The target is a PEBP-like protein from Dikarya: MLSWLLAKSKGHDAKSFYARPAFAGHAEQTVAVASPECGPSGAALRPEEHTHDGAGRFPALQWTAPPALADRVREWLLVCEDPDAPLPTPIVHGIYSGIPAPKTTVEAADFVIDDAAQALLKGGFHYGKTRTGAVYIPPRPLLNHGPHRYFFMVVALGEPLDPGLLRSTPTRDQIANEIIGKVLGWGMWVGVAEPNIRTDHEQTKSE

The starting design is an 81-residue minibinder: MSLEEIDRLERELRQALQAARNFLEYLRHYPPPGVGGVVPANPNIPPDRQDKEDNEEERRRGEEAAREIERRLEELRRLRQ

Co-folded model of the target and the binder:
Amino acid sequence: MLSWLLAKSKGHDAKSFYARPAFAGHAEQTVAVASPECGPSGAALRPEEHTHDGAGRFPALQWTAPPALADRVREWLLVCEDPDAPLPTPIVHGIYSGIPAPKTTVEAADFVIDDAAQALLKGGFHYGKTRTGAVYIPPRPLLNHGPHRYFFMVVALGEPLDPGLLRSTPTRDQIANEIIGKVLGWGMWVGVAEPNIRTDHEQTKSE
Amino acid sequence: MSLEEIDRLERELRQALQAARNFLEYLRHYPPPGVGGVVPANPNIPPDRQDKEDNEEERRRGEEAAREIERRLEELRRLRQ
Repeated sequence: MLSWLLAKSKGHDAKSFYARPAFAGHAEQTVAVASPECGPSGAALRPEEHTHDGAGRFPALQWTAPPALADRVREWLLVCEDPDAPLPTPIVHGIYSGIPAPKTTVEAADFVIDDAAQALLKGGFHYGKTRTGAVYIPPRPLLNHGPHRYFFMVVALGEPLDPGLLRSTPTRDQIANEIIGKVLGWGMWVGVAEPNIRTDHEQTKSE
Repeated sequence: MSLEEIDRLERELRQALQAARNFLEYLRHYPPPGVGGVVPANPNIPPDRQDKEDNEEERRRGEEAAREIERRLEELRRLRQ
């Protein structure tokens, strides 16, 4: 019982998406991922813009494949996970497939639903299954758990995924298994979110 | 049992209690479709019954663990007296 609870505490990096079997032989990040609006990897996600307590906007991202891979990319996969969630595996905040090879940027407008019956977004790609069923779950870190990291992983695929799979809101596990043998490279940008300390202090004073 | 052993065990139990509370808070923040009125973003895919059952089982286990830890903390408090 106690070991079960402690195993759920924090820091599940070894269970992250980039640690799945499809990434065997891809230990190094080779895709450069950046967020011009948020800053370098490890930057704070602004509460009013990028968290549940504010607008909950998906942070703008841009990425670059190395020249050796660029012509081989058939499509991109984008995965947002919270490795610090107190659950057995990282929680998927979003998983997005079928991003066209020429599209190496995303912004908040891309994640608006275009055709829900096809799991299609305005950005021209598809969303997968999240815990709540939302297209994107904005960060909402716990009050007494410290800051949470959010891994925004971009994966270069050398083969397109089955269109029927993309339209079916696939799970993290379905995607992780389907991409075995198809990964050319990957990289990630890390955002950090923490709860509003002033709000917590004001609430605890209300005796 | 020595006071040093009681103090060490109390620290461990309080850490476990906080972990159980964090786990339960996370479940409340991220309910699956069909719990708390959450609906899926794809209308052609109904809420997964297994996801709902898993959430209920996780919640029950977390609450049971928290109650058991609280009972053990109360027992340690009496041993210290």

The site is mostly target loops, plus a helix carrying Trp4 and Leu5. The binder's first helix sets Phe23 against target Trp4 and Leu87, and Tyr26 against target Ala85, Pro86, Leu87, Ile91 and Leu142. Binder Tyr30 reaches target His93 and Ile137 from the following loop, while the second helix forms salt bridges with target Lys129 and Arg131. All structures and changes in binding here are computed, not measured.

## Variant 1: E25F

The complex with E25F is predicted to be looser than with the starting design. Binder Glu25, in the first helix, rests against target Leu142. Phenylalanine might seem a good partner for leucine, but the variant has no reliable pose to explain the loss.

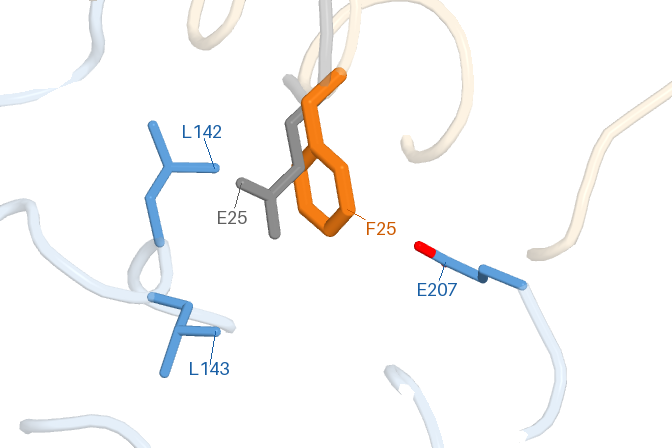
E25F with target Leu142 and Leu143, showing the old side chain in gray, the new one in orange and target residues in blue. In every panel, a dashed line is a polar contact in that particular model; some don't hold up in repeat predictions, and the text doesn't count them.

## Variant 2: N22R

Per the model, N22R probably lowers affinity sharply. Binder Asn22 sits among target Pro86, Leu142 and His145. Arginine may be too long for that space, though its placement is uncertain.

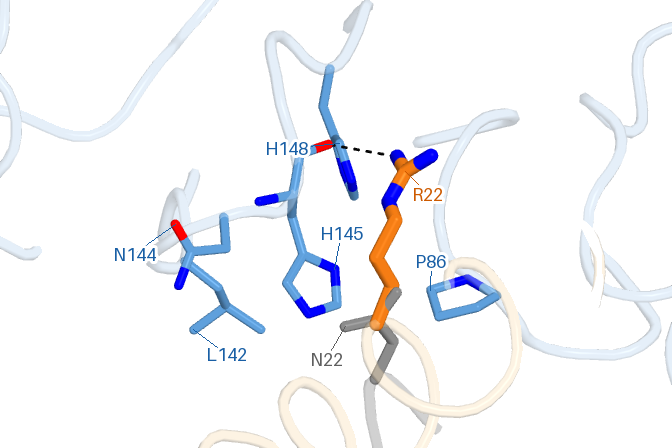
N22R with target Pro86, Leu142 and His145.

## Variant 3: H29D

Engineered into the starting design, H29D is expected to loosen binding. Binder His29 lies against target Arg140 at the end of the first helix. Aspartate could in principle pair with that arginine, but no dependable pose emerges to support this.

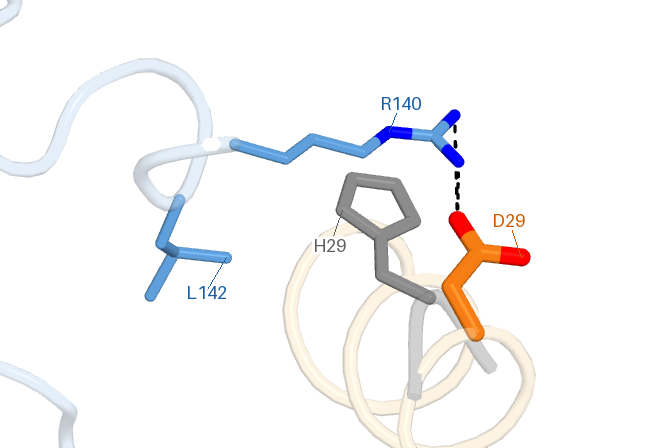
H29D with target Arg140 and Leu142.

## Variant 4: E25I

Against the starting design, E25I comes out about equivalent in predicted binding. Isoleucine keeps the contact that glutamate makes with target Leu142, suggesting that a more hydrophobic side chain adds little here. The swap is not kept.

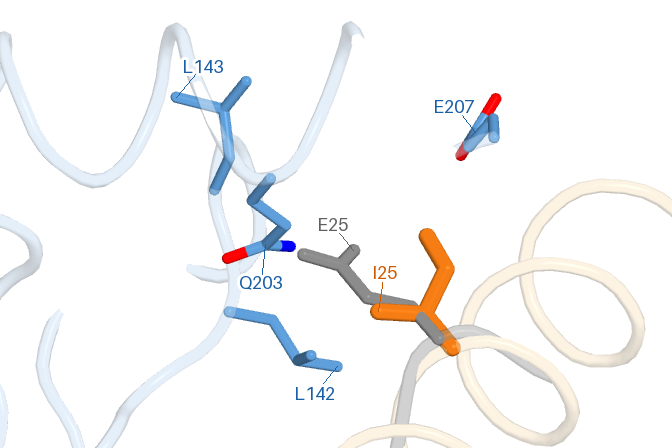
E25I with target Leu142 and Leu143.

## Variant 5: P33S

Predicted affinity for P33S is compromised. Pro33, in the binder's loop, leans on target Thr132, which serine only grazes. The weaker contact or a more flexible backbone may be the cost when nothing else changes.

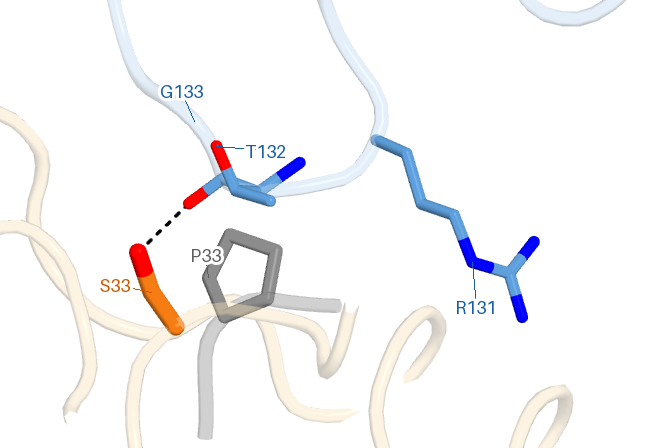
P33S with target Arg131, Thr132 and Gly133.

## Variant 6: A65W

The modelled complex bearing A65W is likely much looser than the starting one. Binder Ala65, in the second helix, just brushes target Met1 and Leu5. The variant cannot be placed with confidence; tryptophan's large ring may crowd the target's N-terminus.

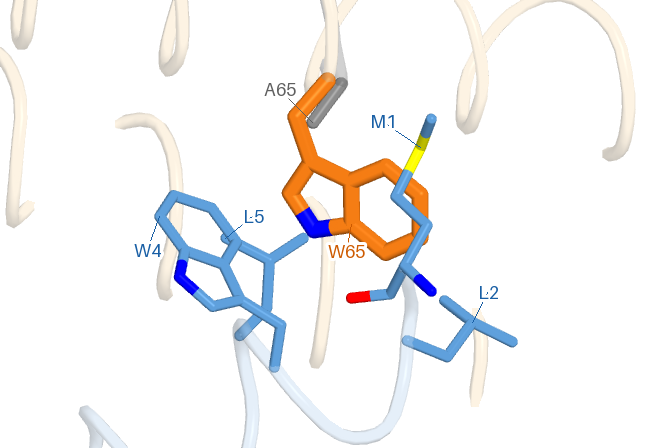
A65W laid onto the earlier design's pose, with target Met1, Leu2, Trp4 and Leu5.

## Variant 7: N42H

According to the model, N42H probably leaves affinity about the same. Binder Asn42, in the loop, skims target Ala116, Tyr127 and Thr169, while histidine holds no lasting contact. The pose shifts, and gains and losses along the binder's first helix may cancel out. The swap is dropped.

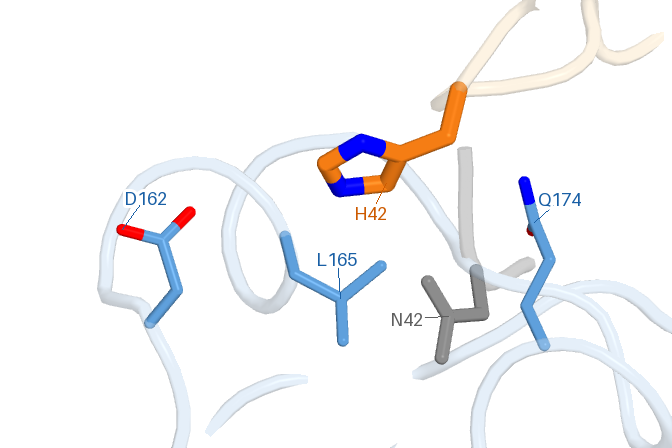
N42H with the old binder laid onto the new pose, and target Asp162, Leu165 and Gln174.

## Variant 8: H29Y, P33Q, A41L, R61E

Introduced together, H29Y, P33Q, A41L and R61E are predicted to preserve binding. Binder Tyr29 adds target Leu142 to its Arg140 contact, and binder Gln33 makes a backbone hydrogen bond with target Arg131. Binder Leu41 extends beyond target Ala134 to Ile113, Gly133 and Val135, while binder position 61 stays marginal. The added contacts bring no net gain, and the starting design stays.

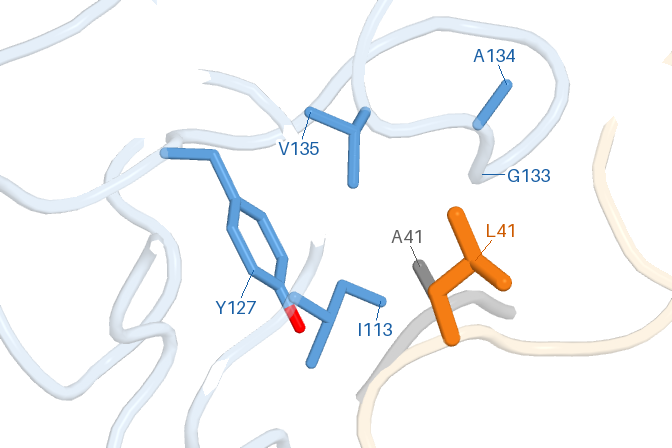
A41L with target Ile113, Gly133, Ala134 and Val135.

## Variant 9: L27P

Compared with the starting design, L27P is far worse in computed binding. Binder Leu27 hardly meets target Leu87 and Arg131, but it lies in the first helix, which proline probably disrupts by removing a backbone hydrogen bond donor. No trustworthy pose results.

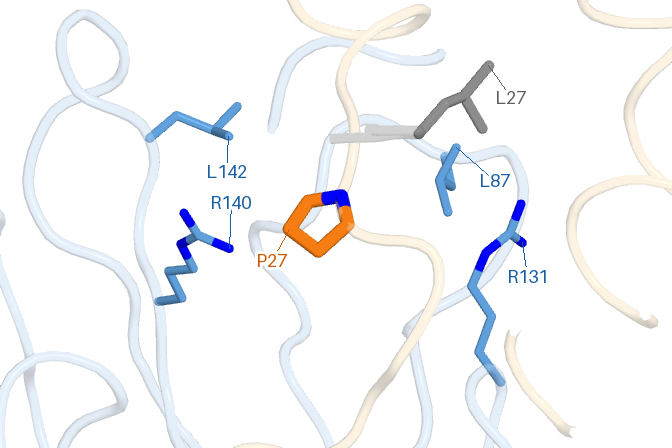
L27P laid onto the earlier design's pose, with target Leu87 and Arg131.

## Variant 10: L27Y

Expected affinity for L27Y is badly compromised, again without a reliable pose. Two very different replacements both fare poorly, so binder Leu27 may matter more for the binder's own shape than for its faint target contacts.

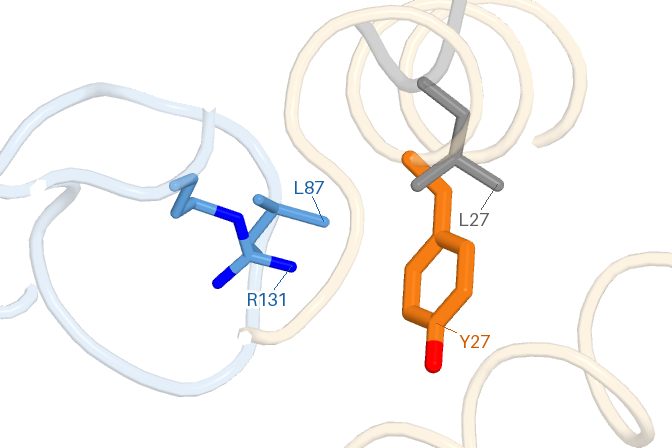
L27Y with target Leu87 and Arg131.

## Variant 11: E25D

The complex with E25D is predicted to be far tighter than with the starting design. Where binder Glu25 rests on target Leu142, Asp25 forms a salt bridge with target Arg140. The charge is unchanged, so the shorter side chain probably positions it better.

The pose also shifts: binder Asn22, Phe23 and Tyr26 gain target Leu143, Pro86 and Pro141 respectively, while a few other contacts lapse. This becomes the best design so far.

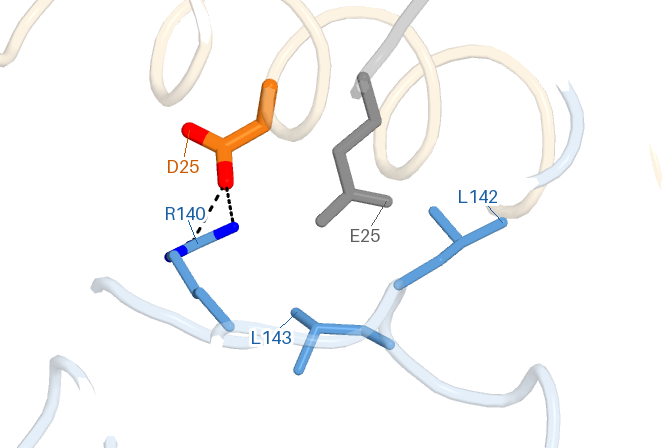
E25D with target Arg140, Leu142 and Leu143.

## Variant 12: E58Y

Per the model, adding E58Y to the E25D design probably lowers affinity greatly. In that design, Glu58 in the binder's second helix forms a salt bridge with target Lys8 and lies against target Leu87 and Pro88. Tyrosine keeps the packing and adds target Trp4 but gives up the bridge, and binder Phe23 loses target Lys8 and Leu87. These losses may outweigh the gains when the swap is made alone.

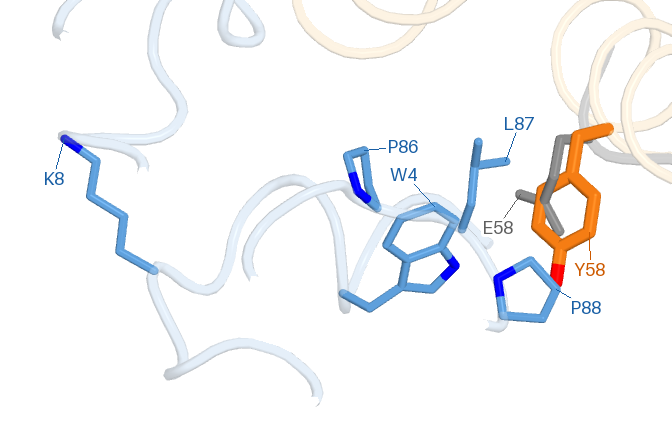
E58Y with target Trp4, Lys8, Leu87 and Pro88.

## Variant 13: F23L, D25N, R61F, E68R

Built into the best design so far, F23L, D25N, R61F and E68R are expected to loosen binding severely. The binder loses the Phe23 ring that meets target Trp4, Lys8, Pro86 and Leu87, and the Asp25 charge that pairs with target Arg140. Either could matter, as could replacing binder Arg61 beside target Trp4, but there is no credible pose and no swap is isolated.

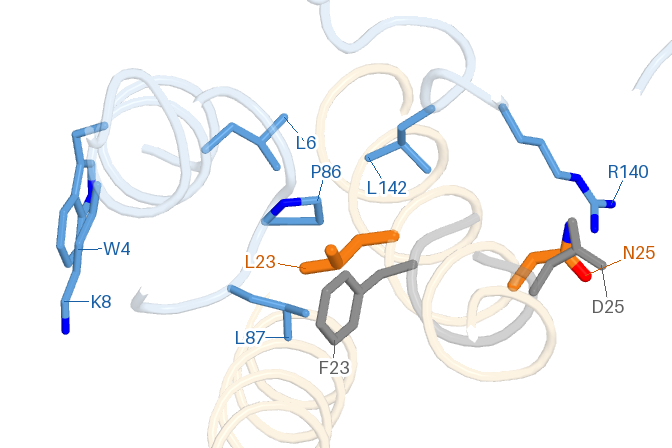
F23L and D25N with target Trp4, Lys8, Pro86, Leu87 and Arg140.

## Variant 14: R14M, F23D, N55A, E58Q

The set R14M, F23D, N55A and E58Q is computed to bind far worse than the best design so far. Binder Arg14 has no regular target partner. The other swaps put a charge at a largely hydrophobic contact, remove the group that hydrogen bonds to target Arg131, and neutralize the partner of target Lys8. The pose is uncertain, and their effects cannot be separated.

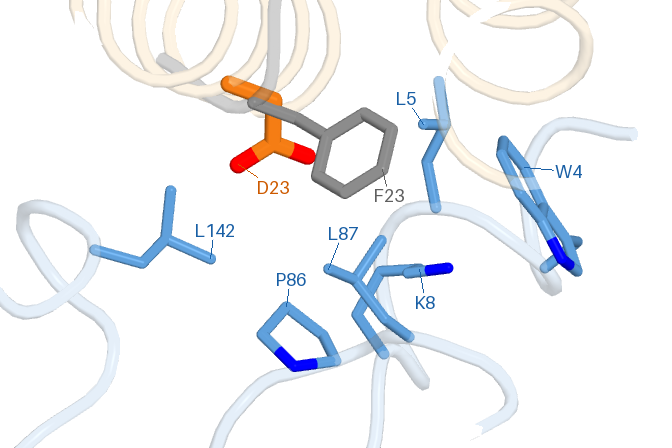
F23D laid onto the earlier design's pose, with target Trp4, Lys8, Pro86 and Leu87.

## Variant 15: L9R, H29L, I45F, N55D

With L9R, H29L, I45F and N55D, predicted affinity falls below that of the best design so far. Binder position 9 stays off the interface, and binder Leu29 loses histidine's hydrogen bond to target Arg140. Binder Phe45 gains target Tyr127, Gly128 and Thr169, and binder Asp55 turns a hydrogen bond with target Arg131 into a salt bridge. However, the pose shifts and binder Phe23 leaves target Lys8 and Pro86, so the first helix may lose more than the rest gains.

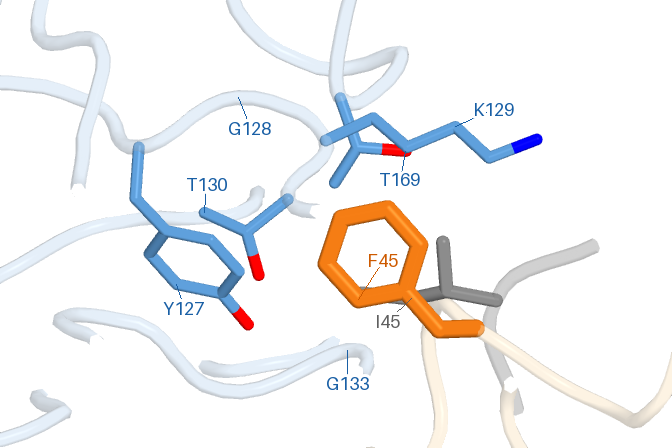
I45F with target Tyr127, Gly128, Lys129, Gly133 and Thr169.

## Variant 16: P33N, P47E, N55D, E58Y

The modelled complex bearing P33N, P47E, N55D and E58Y is likely tighter than with the best design so far, and all four swaps are kept. Binder Pro47, in the second helix, only grazes target Lys129. Its replacement, Glu47, forms a salt bridge with target Arg172 and hydrogen bonds to target Thr171 and the Asp173 backbone, despite that aspartate's like charge.

Binder Asn33 lets go of target Thr132, and binder Asp55 scarcely reaches target Arg131. Binder Tyr58 retains target Leu87 and Pro88 without the Lys8 bridge. In the shifted pose, binder Val38 gains target Ile113, Tyr127 and a backbone hydrogen bond with Gly133. The new contacts may offset swaps such as E58Y, which is harmful alone, but no single swap can be credited.

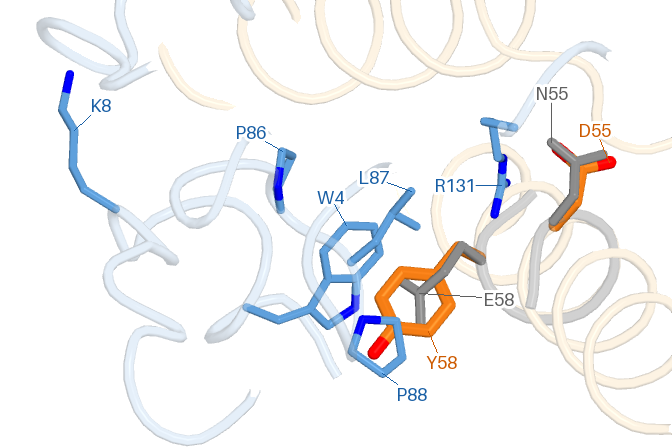
E58Y and N55D with target Lys8, Leu87, Pro88 and Arg131.

## What the target wants

The best design overall carries E25D, P33N, P47E, N55D and E58Y, and is predicted to bind far better than the start, with a confidently modelled interface: MSLEEIDRLERELRQALQAARNFLDYLRHYPPNGVGGVVPANPNIPEDRQDKEDDEEYRRRGEEAAREIERRLEELRRLRQ

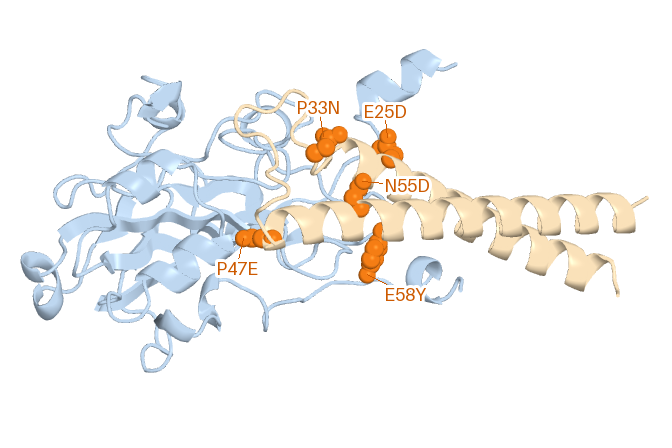
The whole final complex, with the target pale blue, the binder pale orange and side chains that differ from the start as orange spheres.

The predictions favor an aromatic core on the binder: Phe23 against target Trp4, Leu5 and Pro86; Tyr26 against target Pro86, Ile91, Pro141 and Leu142; and Tyr30 against target Ile91, His93 and Ile137. This rests mainly on contacts, since none is swapped alone. The clearest preference is for a short acid at binder position 25, facing target Arg140.

The favored design also sets binder Val38 and Val39 along target Tyr127 and Gly133, and pairs binder Glu47 and Asp51 with target Arg172 and Arg131 respectively. Tyrosine at binder position 58 is favored only alongside its companion swaps.

On the binder, the predictions argue against large side chains such as Arg22, Phe25 and Trp65, against proline or tyrosine in place of Leu27, and against H29D or P33S alone. Extra contacts do not by themselves improve predicted binding.